# Mutating an antibody against a DUF5753 domain-containing protein

The surface this antibody covers is mostly β-strands and loops, with a little helix alongside. It belongs to a DUF5753 domain-containing protein from Actinomycetes, and it mixes greasy side chains with charged ones.

Target sequence: MGPAGEFHLLVAALRADRADVESYSRVLSETLGDALPPGMVEIDRRRSFADRVAGRTGQPIEVRVSTPHQLLVLTAARSGGVTAEIRQVVRGVVISRREAGVEEWVTVLAEELQALASRDAKAREALSRLLGG

Starting antibody Fv: VH: QVQLVQSGAEVKKPGASVKVSCKASGYNITKSAINWMRQAPGQGLEWMGWIWLLFDETTYADKFQGRVTFTLDTSISTAYMELSRLRSDDTAVYYCARNDDENYSEPNGISIWGQGTLVTVSS VL: DVVMTQSPLSLPVTLGQPASISCRSSQSTKTEYGIDTLHWYLQKPGQSPQLLIYLASNRFSGVPDRFSGSGSGTDFTLKISRVEAEDVGVYYCMQLGEDPDTFGQGTKLEIK

The predicted pose of the binder on its target:
């Protein structure tokens, strides 16, 4: 299958069954985890009192994916959905931020992961496992 | 409360090299884009380049290409700038600088500056 | 290289009076996203530069509201509505929209 077909499969594979922060955090941290550069994916969590008593790590409320030129952010919305945001970064300075649709957000994420895989063999193998699995 | 603490003043002879350190007292030095600037006595500021190790990005201003090297030692949260083949017109205060928001939450600028390191080049 | 030209280079001001500093770039400071990447710094005597204004018009945290920035494209202005003694120093504009990042020559603000 050619690169164009592989890209569409990557986009499909990155779409979670549910458009929520937990589903995307699991794909990025659990499925791709060690293949991604350390610090590329960050997850903020909220722990309820019950979570603390039970020793649970809490609910993910925000995922941030750092790339050379942009930061991809998915935040739990107050209404129970998600807000997807793309921030532009120049030399470590955020110069703009905009809300995006989840579909656009996933597409940009797929593009950034594919670019990483073109220069990083571990990332390439991890994406192949995601597509094969 | 991120701080950048630089190494002390140095006196060098023409032709030598100097290595200025910049220690971050914050976290995630690899997430920071570290800029390097200099300022000759009584003169304005000059950008030398930047390094962002997380993305394997290093850029040197053309004027310094071939003479300057930026490196990071993540184990001690320290950035370095090394300038070789020093000339008298390299006498300056050298600064490291970064933004103050390591999560890149809001638009902002390069706001955290080290205290500066005077490098004097004289025969 | 983008040349940043400040005027005036020397600015004596009476306490309590307004001050205005101009910065002109040789080409647009806008990124491909249309954002003016023009910053203003103050370097007080013996100190490191401190950020005053980012992205042309936004005051950095802790900067008094007597400082304001304006302009777009190639022409920018920093204004101080009433100069105070602690405002003494050298003011620099800086662009980061084009490699290399470049600074203006500086404007030395003095009382009197």
């Amino acid at each position: 299958m050619g690169p164009a077909g592989e890209f569409h499969l990557l986009v499909a594979a990155l779409r979670a069954d549910r458009a929520d922060v937990e589903s995307y955090s699991r794909v990025l941290s659990e499925t791709l985890g060690d293949a991604l550069p350390p610090g590329m994916v960050e997850i903020d969590r909220r722990r309820s009192f019950a979570d603390r008593v039970a020793g649970r790590t809490g609910q993910p409320i925000e995922v941030r994916v750092s790339t050379p030129h942009q930061l991809l952010v998915l935040t739990a919305a107050r209404s129970g959905g998600v807000t997807a945001e793309i921030r532009q970064v120049v030399r470590g300075v955020v110069i703009s931020r905009r809300e995006a649709g989840v579909e656009e957000w996933v597409t940009v994420l797929a593009e950034e992961l594919q670019a990483l895989a073109s220069r990083d063999a571990k990332a390439r193998e991890a994406l192949s496992r995601l597509l094969g699995g | 409360q991120v701080q950048l603490v630089q190494s002390g003043a140095e006196v060098k002879k023409p032709g030598a090299s100097v290595k200025v350190s910049c220690k971050a007292s914050g976290y995630n030095i690899t997430k920071s884009a570290i800029n390097w600037m200099r300022q000759a006595p009584g003169q304005g500021l000059e950008w030398m380049g930047w390094i962002w190790l997380l993305f394997d990005e290093t850029t040197y201003a053309d004027k310094f290409q071939g003479r300057v090297t930026f490196t990071l030692d993540t184990s001690i949260s320290t950035a370095y700038m090394e300038l070789s083949r020093l000339r008298s017109d390299d006498t300056a205060v050298y600064y490291c600088a970064r933004n103050d928001d390591e999560n890149y939450s809001e638009p902002n600028g390069i706001s955290i500056w080290g205290q500066g390191t005077l490098v004097t080049v004289s025969s | 290289d983008v040349v940043m030209t400040q005027s005036p280079l020397s600015l004596p001001v009476t306490l309590g009076q307004p001050a205005s500093i101009s910065c002109r770039s040789s080409q647009s400071t806008k990124t491909e996203y249309g954002i003016d990447t023009l910053h203003w710094y103050l370097q007080k005597p013996g100190q490191s530069p401190q950020l005053l204004i980012y992205l042309a018009s936004n005051r950095f945290s802790g900067v008094p509201d007597r400082f304001s920035g304006s302009g777009s494209g190639t022409d920018f202005t920093l204004k101080i509505s009433r100069v105070e003694a602690e405002d003494v120093g050298v003011y620099y504009c800086m662009q980061l929209g084009e490699d290399p990042d470049t600074f203006g020559q500086g404007t030395k603000l003095e009382i009197k």

Every structure and binding effect here, however plausible, is computed rather than measured. H: and L: mark the antibody's heavy and light chains, each numbered sequentially, and unprefixed residues belong to the target. Each variant is compared with its parent, the best design so far. The starting antibody has no reliably predicted position on the target, so its contacts are unknown.

## H:Y104G/H:P107L

Two mutations in CDR-H3, the third heavy-chain binding loop, remove an aromatic ring and replace a rigid proline with leucine. The pair weakens predicted affinity for the target. No clear binding mode emerges to explain why.

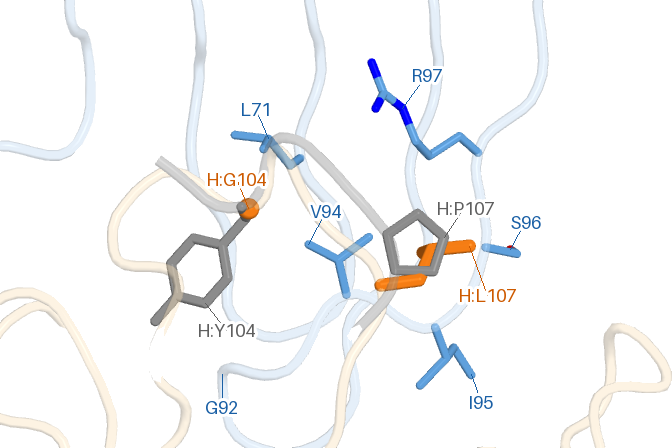
H:Y104G/H:P107L near Leu71, Val94 and Ile95, with old side chains gray, new ones orange and target residues blue. Throughout, dashed lines are the polar contacts of just the one model drawn; the description keeps to bonds found in a majority of the models.

## L:L55I/L:L96Y

One leucine becomes isoleucine in CDR-L2, and another becomes tyrosine in CDR-L3. Computed affinity decreases relative to the parent. The placement stays uncertain, so the loss cannot be traced to a contact.

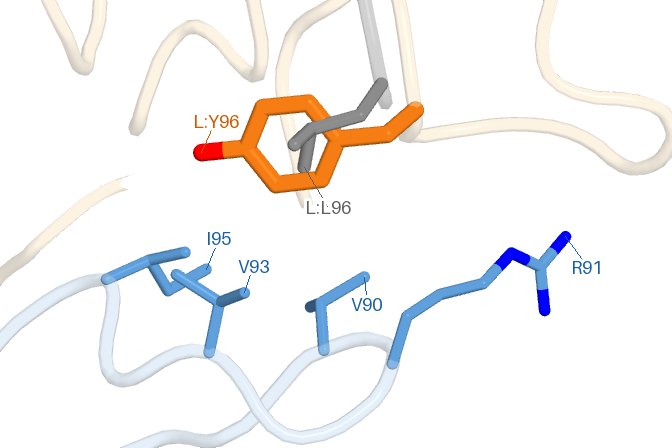
L:L96Y beside Val90, Arg91 and Val93.

## H:G109Y/L:D99E

A CDR-H3 glycine gains an aromatic side chain, while a CDR-L3 aspartate lengthens to glutamate. For modelled binding, the combination is harmful. Tyrosine may restrict a loop that needs glycine's flexibility, though there is no dependable structure to check.

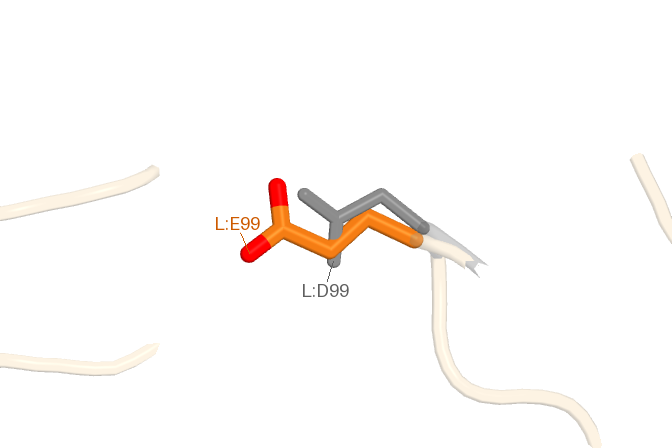
L:D99E, with the parent overlaid on the variant's pose and no target residue near enough to draw.

## L:Y33D/L:G97N

Aspartate replaces a CDR-L1 tyrosine, and asparagine replaces a CDR-L3 glycine. The predicted consequence is roughly preserved binding. The antibody still lacks a settled position, and neither mutation is kept.

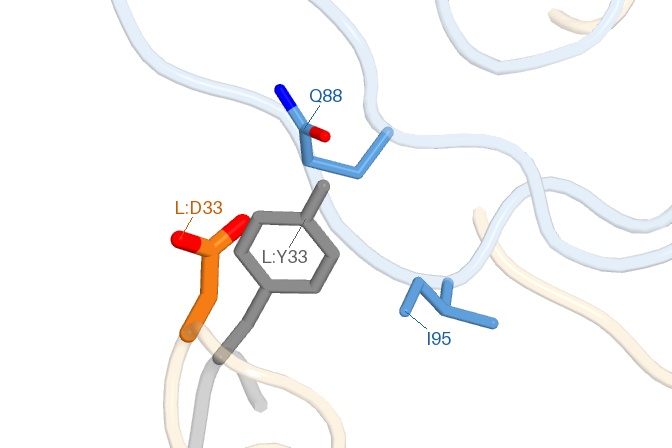
L:Y33D with Gln88 and Ile95.

## H:L54I/L:L55D

A CDR-H2 leucine becomes its isomer isoleucine, and the CDR-L2 leucine becomes a charged aspartate. As far as predicted binding goes, this is detrimental. Losing a hydrophobic side chain could be the cost, but no reliable contacts confirm it.

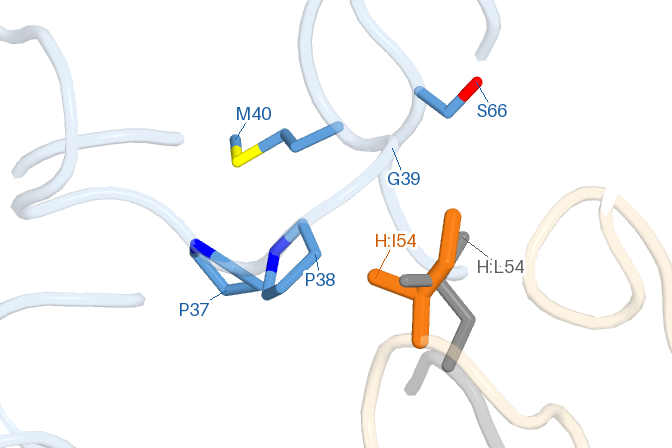
H:L54I near Pro38, Gly39 and Met40.

## H:N108Q/H:G109Y

Neighbouring CDR-H3 residues both grow, asparagine to glutamine and glycine to tyrosine. Relative to the parent, the antibody is expected to be a poorer binder. Both variants containing H:G109Y have lost ground, which casts suspicion on the tyrosine without isolating it.

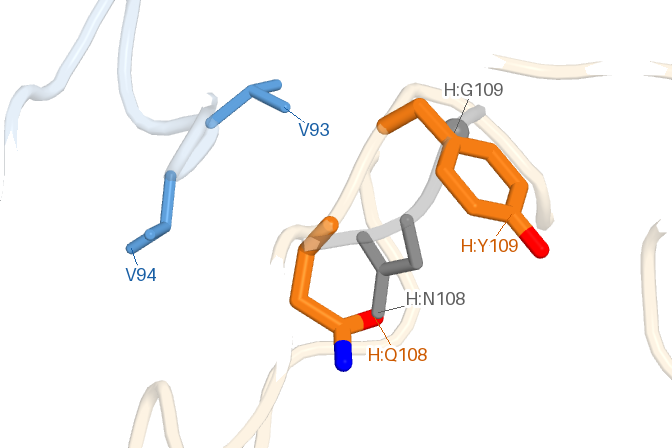
H:N108Q/H:G109Y alongside Val93 and Val94.

## H:P107L/H:N108D

The proline-to-leucine mutation returns, now with aspartate replacing the adjacent asparagine. The pair improves predicted affinity and becomes the new parent.

A well-defined complex appears. H:Leu107 rests against Val94, Ile95 and Ser96, while the backbone of H:Asp108 hydrogen-bonds to the backbone of Val94. Removing proline may free the loop to lie along this strand, with leucine covering its greasy side chains. Yet H:P107L also featured in a losing variant, so the credit belongs to the pair.

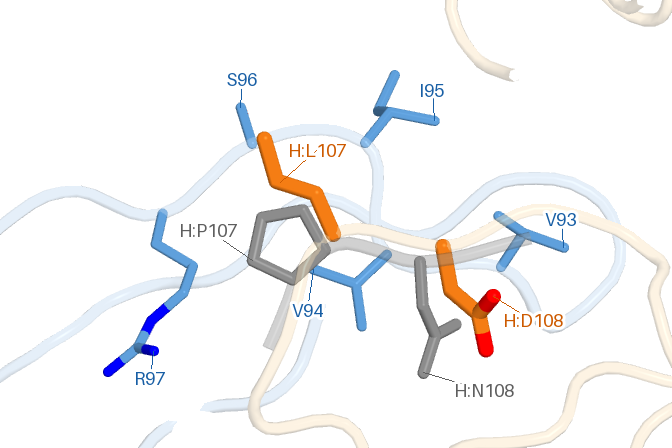
H:P107L/H:N108D and the target strand from Val93 to Arg97.

## H:T58I/H:S105D

H:Thr58 in CDR-H2, which makes no lasting target contact, becomes isoleucine. H:Ser105, whose backbone hydrogen-bonds to Arg97, becomes aspartate. Predicted affinity falls relative to the parent, and the placement turns uncertain again. The old contacts do not explain this, since aspartate could make the same backbone bond.

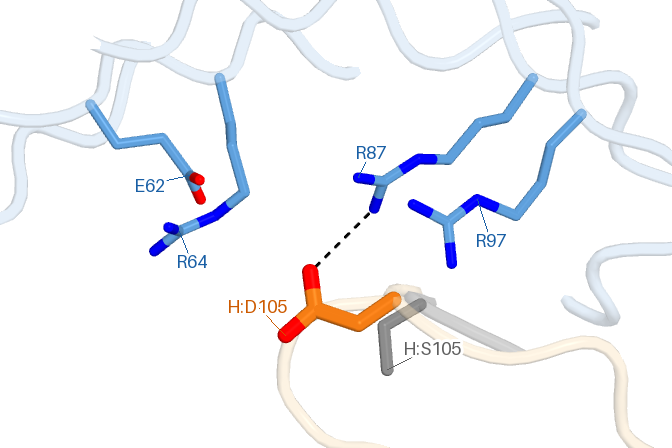
H:S105D among Glu62, Arg64, Arg87 and Arg97.

## H:A33M/H:G109I

H:Ala33 in CDR-H1 grazes Arg91 and Gly92, and H:Gly109 just reaches Val93. They become methionine and isoleucine, respectively. For computed binding, this is very harmful, and the defined complex is lost. Light contact need not mean spare room: either small residue may sit where a larger one cannot fit.

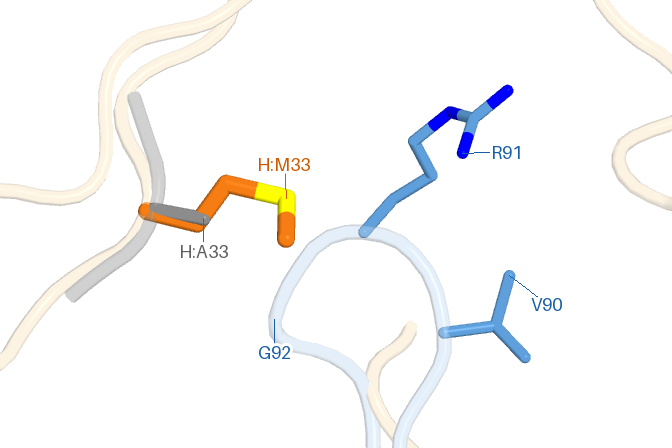
H:A33M overlaid on the parent's pose, near Val90, Arg91 and Gly92.

## H:F55R/L:E98K

Arginine replaces H:Phe55, which lies against Met40, Ser66, Thr67 and Pro68. Lysine replaces L:Glu98, which brushes Arg91. The modelled consequence is greatly weakened binding, with no trustworthy placement. Likely causes are the loss of aromatic packing and the added positive charge facing an arginine-rich surface.

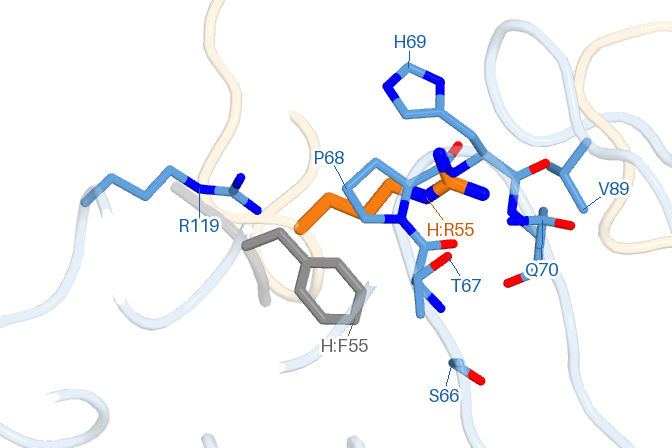
H:F55R overlaid on the parent's pose, near Ser66, Thr67, Pro68 and Arg119.

## H:L107P/L:T31N

H:Leu107, which covers Val94 through Ser96, reverts to proline. L:Thr31 in CDR-L1, which leans on Ile95, becomes asparagine. As far as predicted binding goes, the pair is severely detrimental, and the antibody no longer settles in place. Both mutations disturb contacts with Ile95, suggesting that this strand is an anchor.

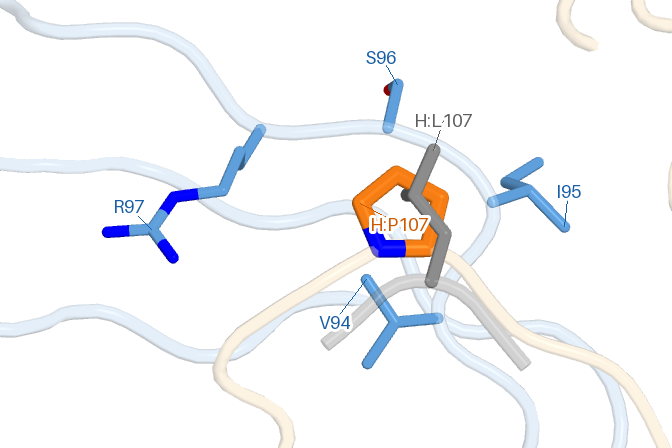
H:L107P next to Val94, Ile95, Ser96 and Arg97.

## H:S105D/L:P100F

H:Ser105, with its backbone bond to Arg97, again becomes aspartate. This time phenylalanine also replaces L:Pro100, a CDR-L3 residue with no consistent target contact. The antibody is predicted to be a far better binder than its parent, and both mutations carry forward.

H:Asp105 keeps the backbone bond and adds a salt bridge to Arg87. L:Phe100 only skims Arg91, but H:Ala33 and H:Trp52 now press against that arginine, and H:Ala33 bonds to it backbone to backbone. Heavy-chain contacts with Val89 and Gly39 drop away, as does that of H:Glu57 with Pro68. Because H:S105D lost with a different partner, the gain may depend on the rearrangement around Arg91 as well as the salt bridge.

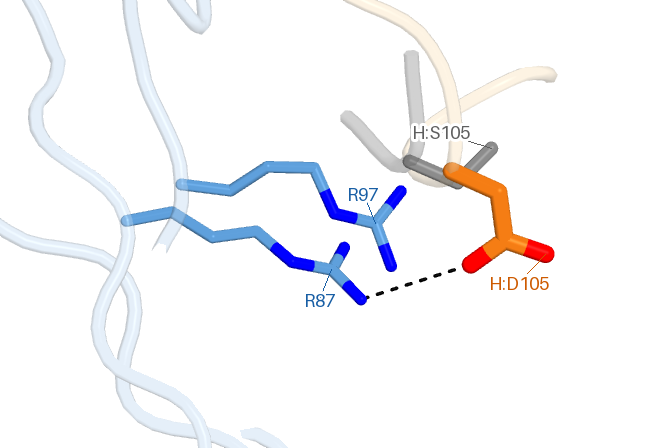
H:S105D with Arg87 and Arg97.

## H:N28S/L:L55W

H:Asn28, which has no stable contact with the target, becomes serine. L:Leu55, which sits against Ile95, becomes tryptophan. The pair sharply weakens predicted affinity. Tryptophan still touches Ile95, but L:Thr37 no longer does, so the bulky ring may be crowding out a neighbour.

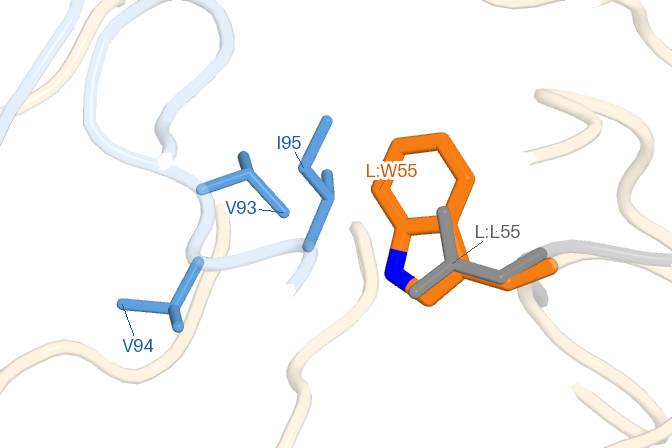
L:L55W beside Val93, Val94 and Ile95.

## H:E106K/L:D101W

H:Glu106, in glancing contact with Val94 and Arg97, becomes lysine. L:Asp101, which forms a salt bridge with Arg91, becomes tryptophan. Computed affinity drops steeply relative to the parent, and no clear binding mode remains. Tryptophan cannot replace the salt bridge, and lysine may repel Arg97, so either could be responsible.

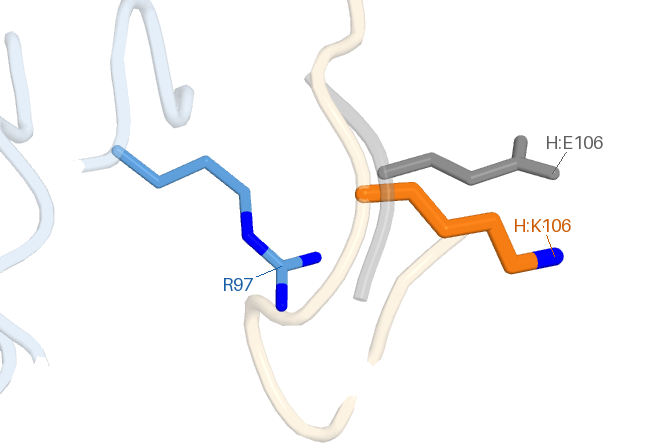
H:E106K near Arg97.

## H:T58I/H:Y104G

H:Thr58, still without a lasting contact, becomes isoleucine. Glycine replaces H:Tyr104, which rests on Arg64 and Leu71 and hydrogen-bonds through its backbone to Arg87. For predicted binding, the combination is beneficial, and it is kept.

H:Ile58 makes no steady contact either, while H:Gly104 retains the bond to Arg87. Elsewhere, H:Ser32 now nestles against Gly92 and hydrogen-bonds to its backbone, and H:Leu54 regains Gly39. Shedding the ring may let the heavy chain seat more closely. Each mutation appeared earlier in a losing variant, so their value seems to depend on the surrounding sequence.

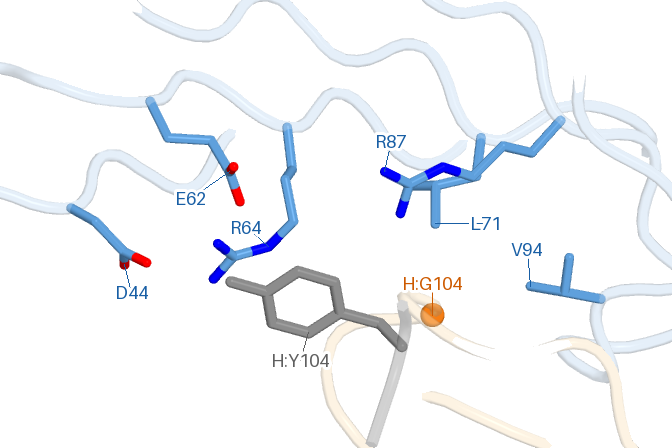
H:Y104G amid Glu62, Arg64, Leu71 and Arg87.

## The resulting design

The best design overall carries H:T58I/H:Y104G/H:S105D/H:P107L/H:N108D/L:P100F. It has a well-defined modelled interface and is predicted to bind far better than the starting antibody.

Final sequence: VH: QVQLVQSGAEVKKPGASVKVSCKASGYNITKSAINWMRQAPGQGLEWMGWIWLLFDEITYADKFQGRVTFTLDTSISTAYMELSRLRSDDTAVYYCARNDDENGDELDGISIWGQGTLVTVSS VL: DVVMTQSPLSLPVTLGQPASISCRSSQSTKTEYGIDTLHWYLQKPGQSPQLLIYLASNRFSGVPDRFSGSGSGTDFTLKISRVEAEDVGVYYCMQLGEDFDTFGQGTKLEIK

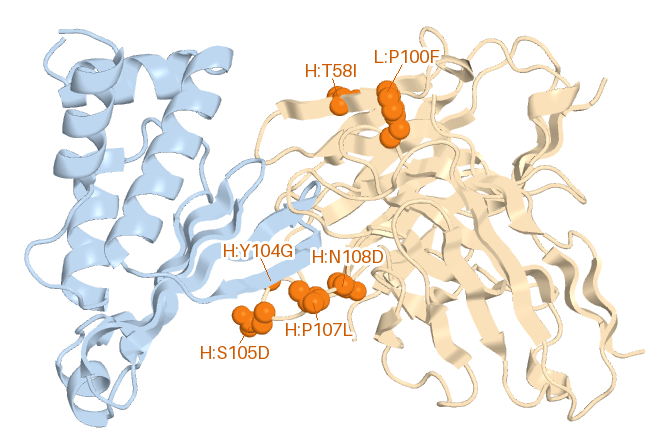
The whole complex, with the target pale blue, the antibody pale orange and the mutated side chains as orange spheres.

## What this target wants

The predictions favor hydrophobic cover along the strand from Val93 to Ser96. H:Leu107, L:Thr31, L:Ile35, L:Thr37 and L:Leu55 gather around Ile95 with modestly sized side chains, while H:Asp108 pairs with the backbone of Val94.

They also favor acidic partners for the target's arginines: H:Asp105 for Arg87, L:Asp101 for Arg91 and H:Glu57 for Arg119. Arg91 is a hub, flanked by the rings of H:Trp50 and H:Trp52 and held by backbone bonds from both chains. Another aromatic, H:Phe55, covers Thr67, Pro68 and Leu116. Small residues appear to suit H:Ala33, H:Gly109 and, in the final setting, H:Gly104.

The modelled losses argue against restoring proline at H:Leu107, enlarging H:Ala33, H:Gly109 or L:Leu55, and putting positive charge or removing acids near the arginines. Since the mutations all come in pairs, each of these preferences is an inference, and a mutation that loses with one partner may deserve a try with another.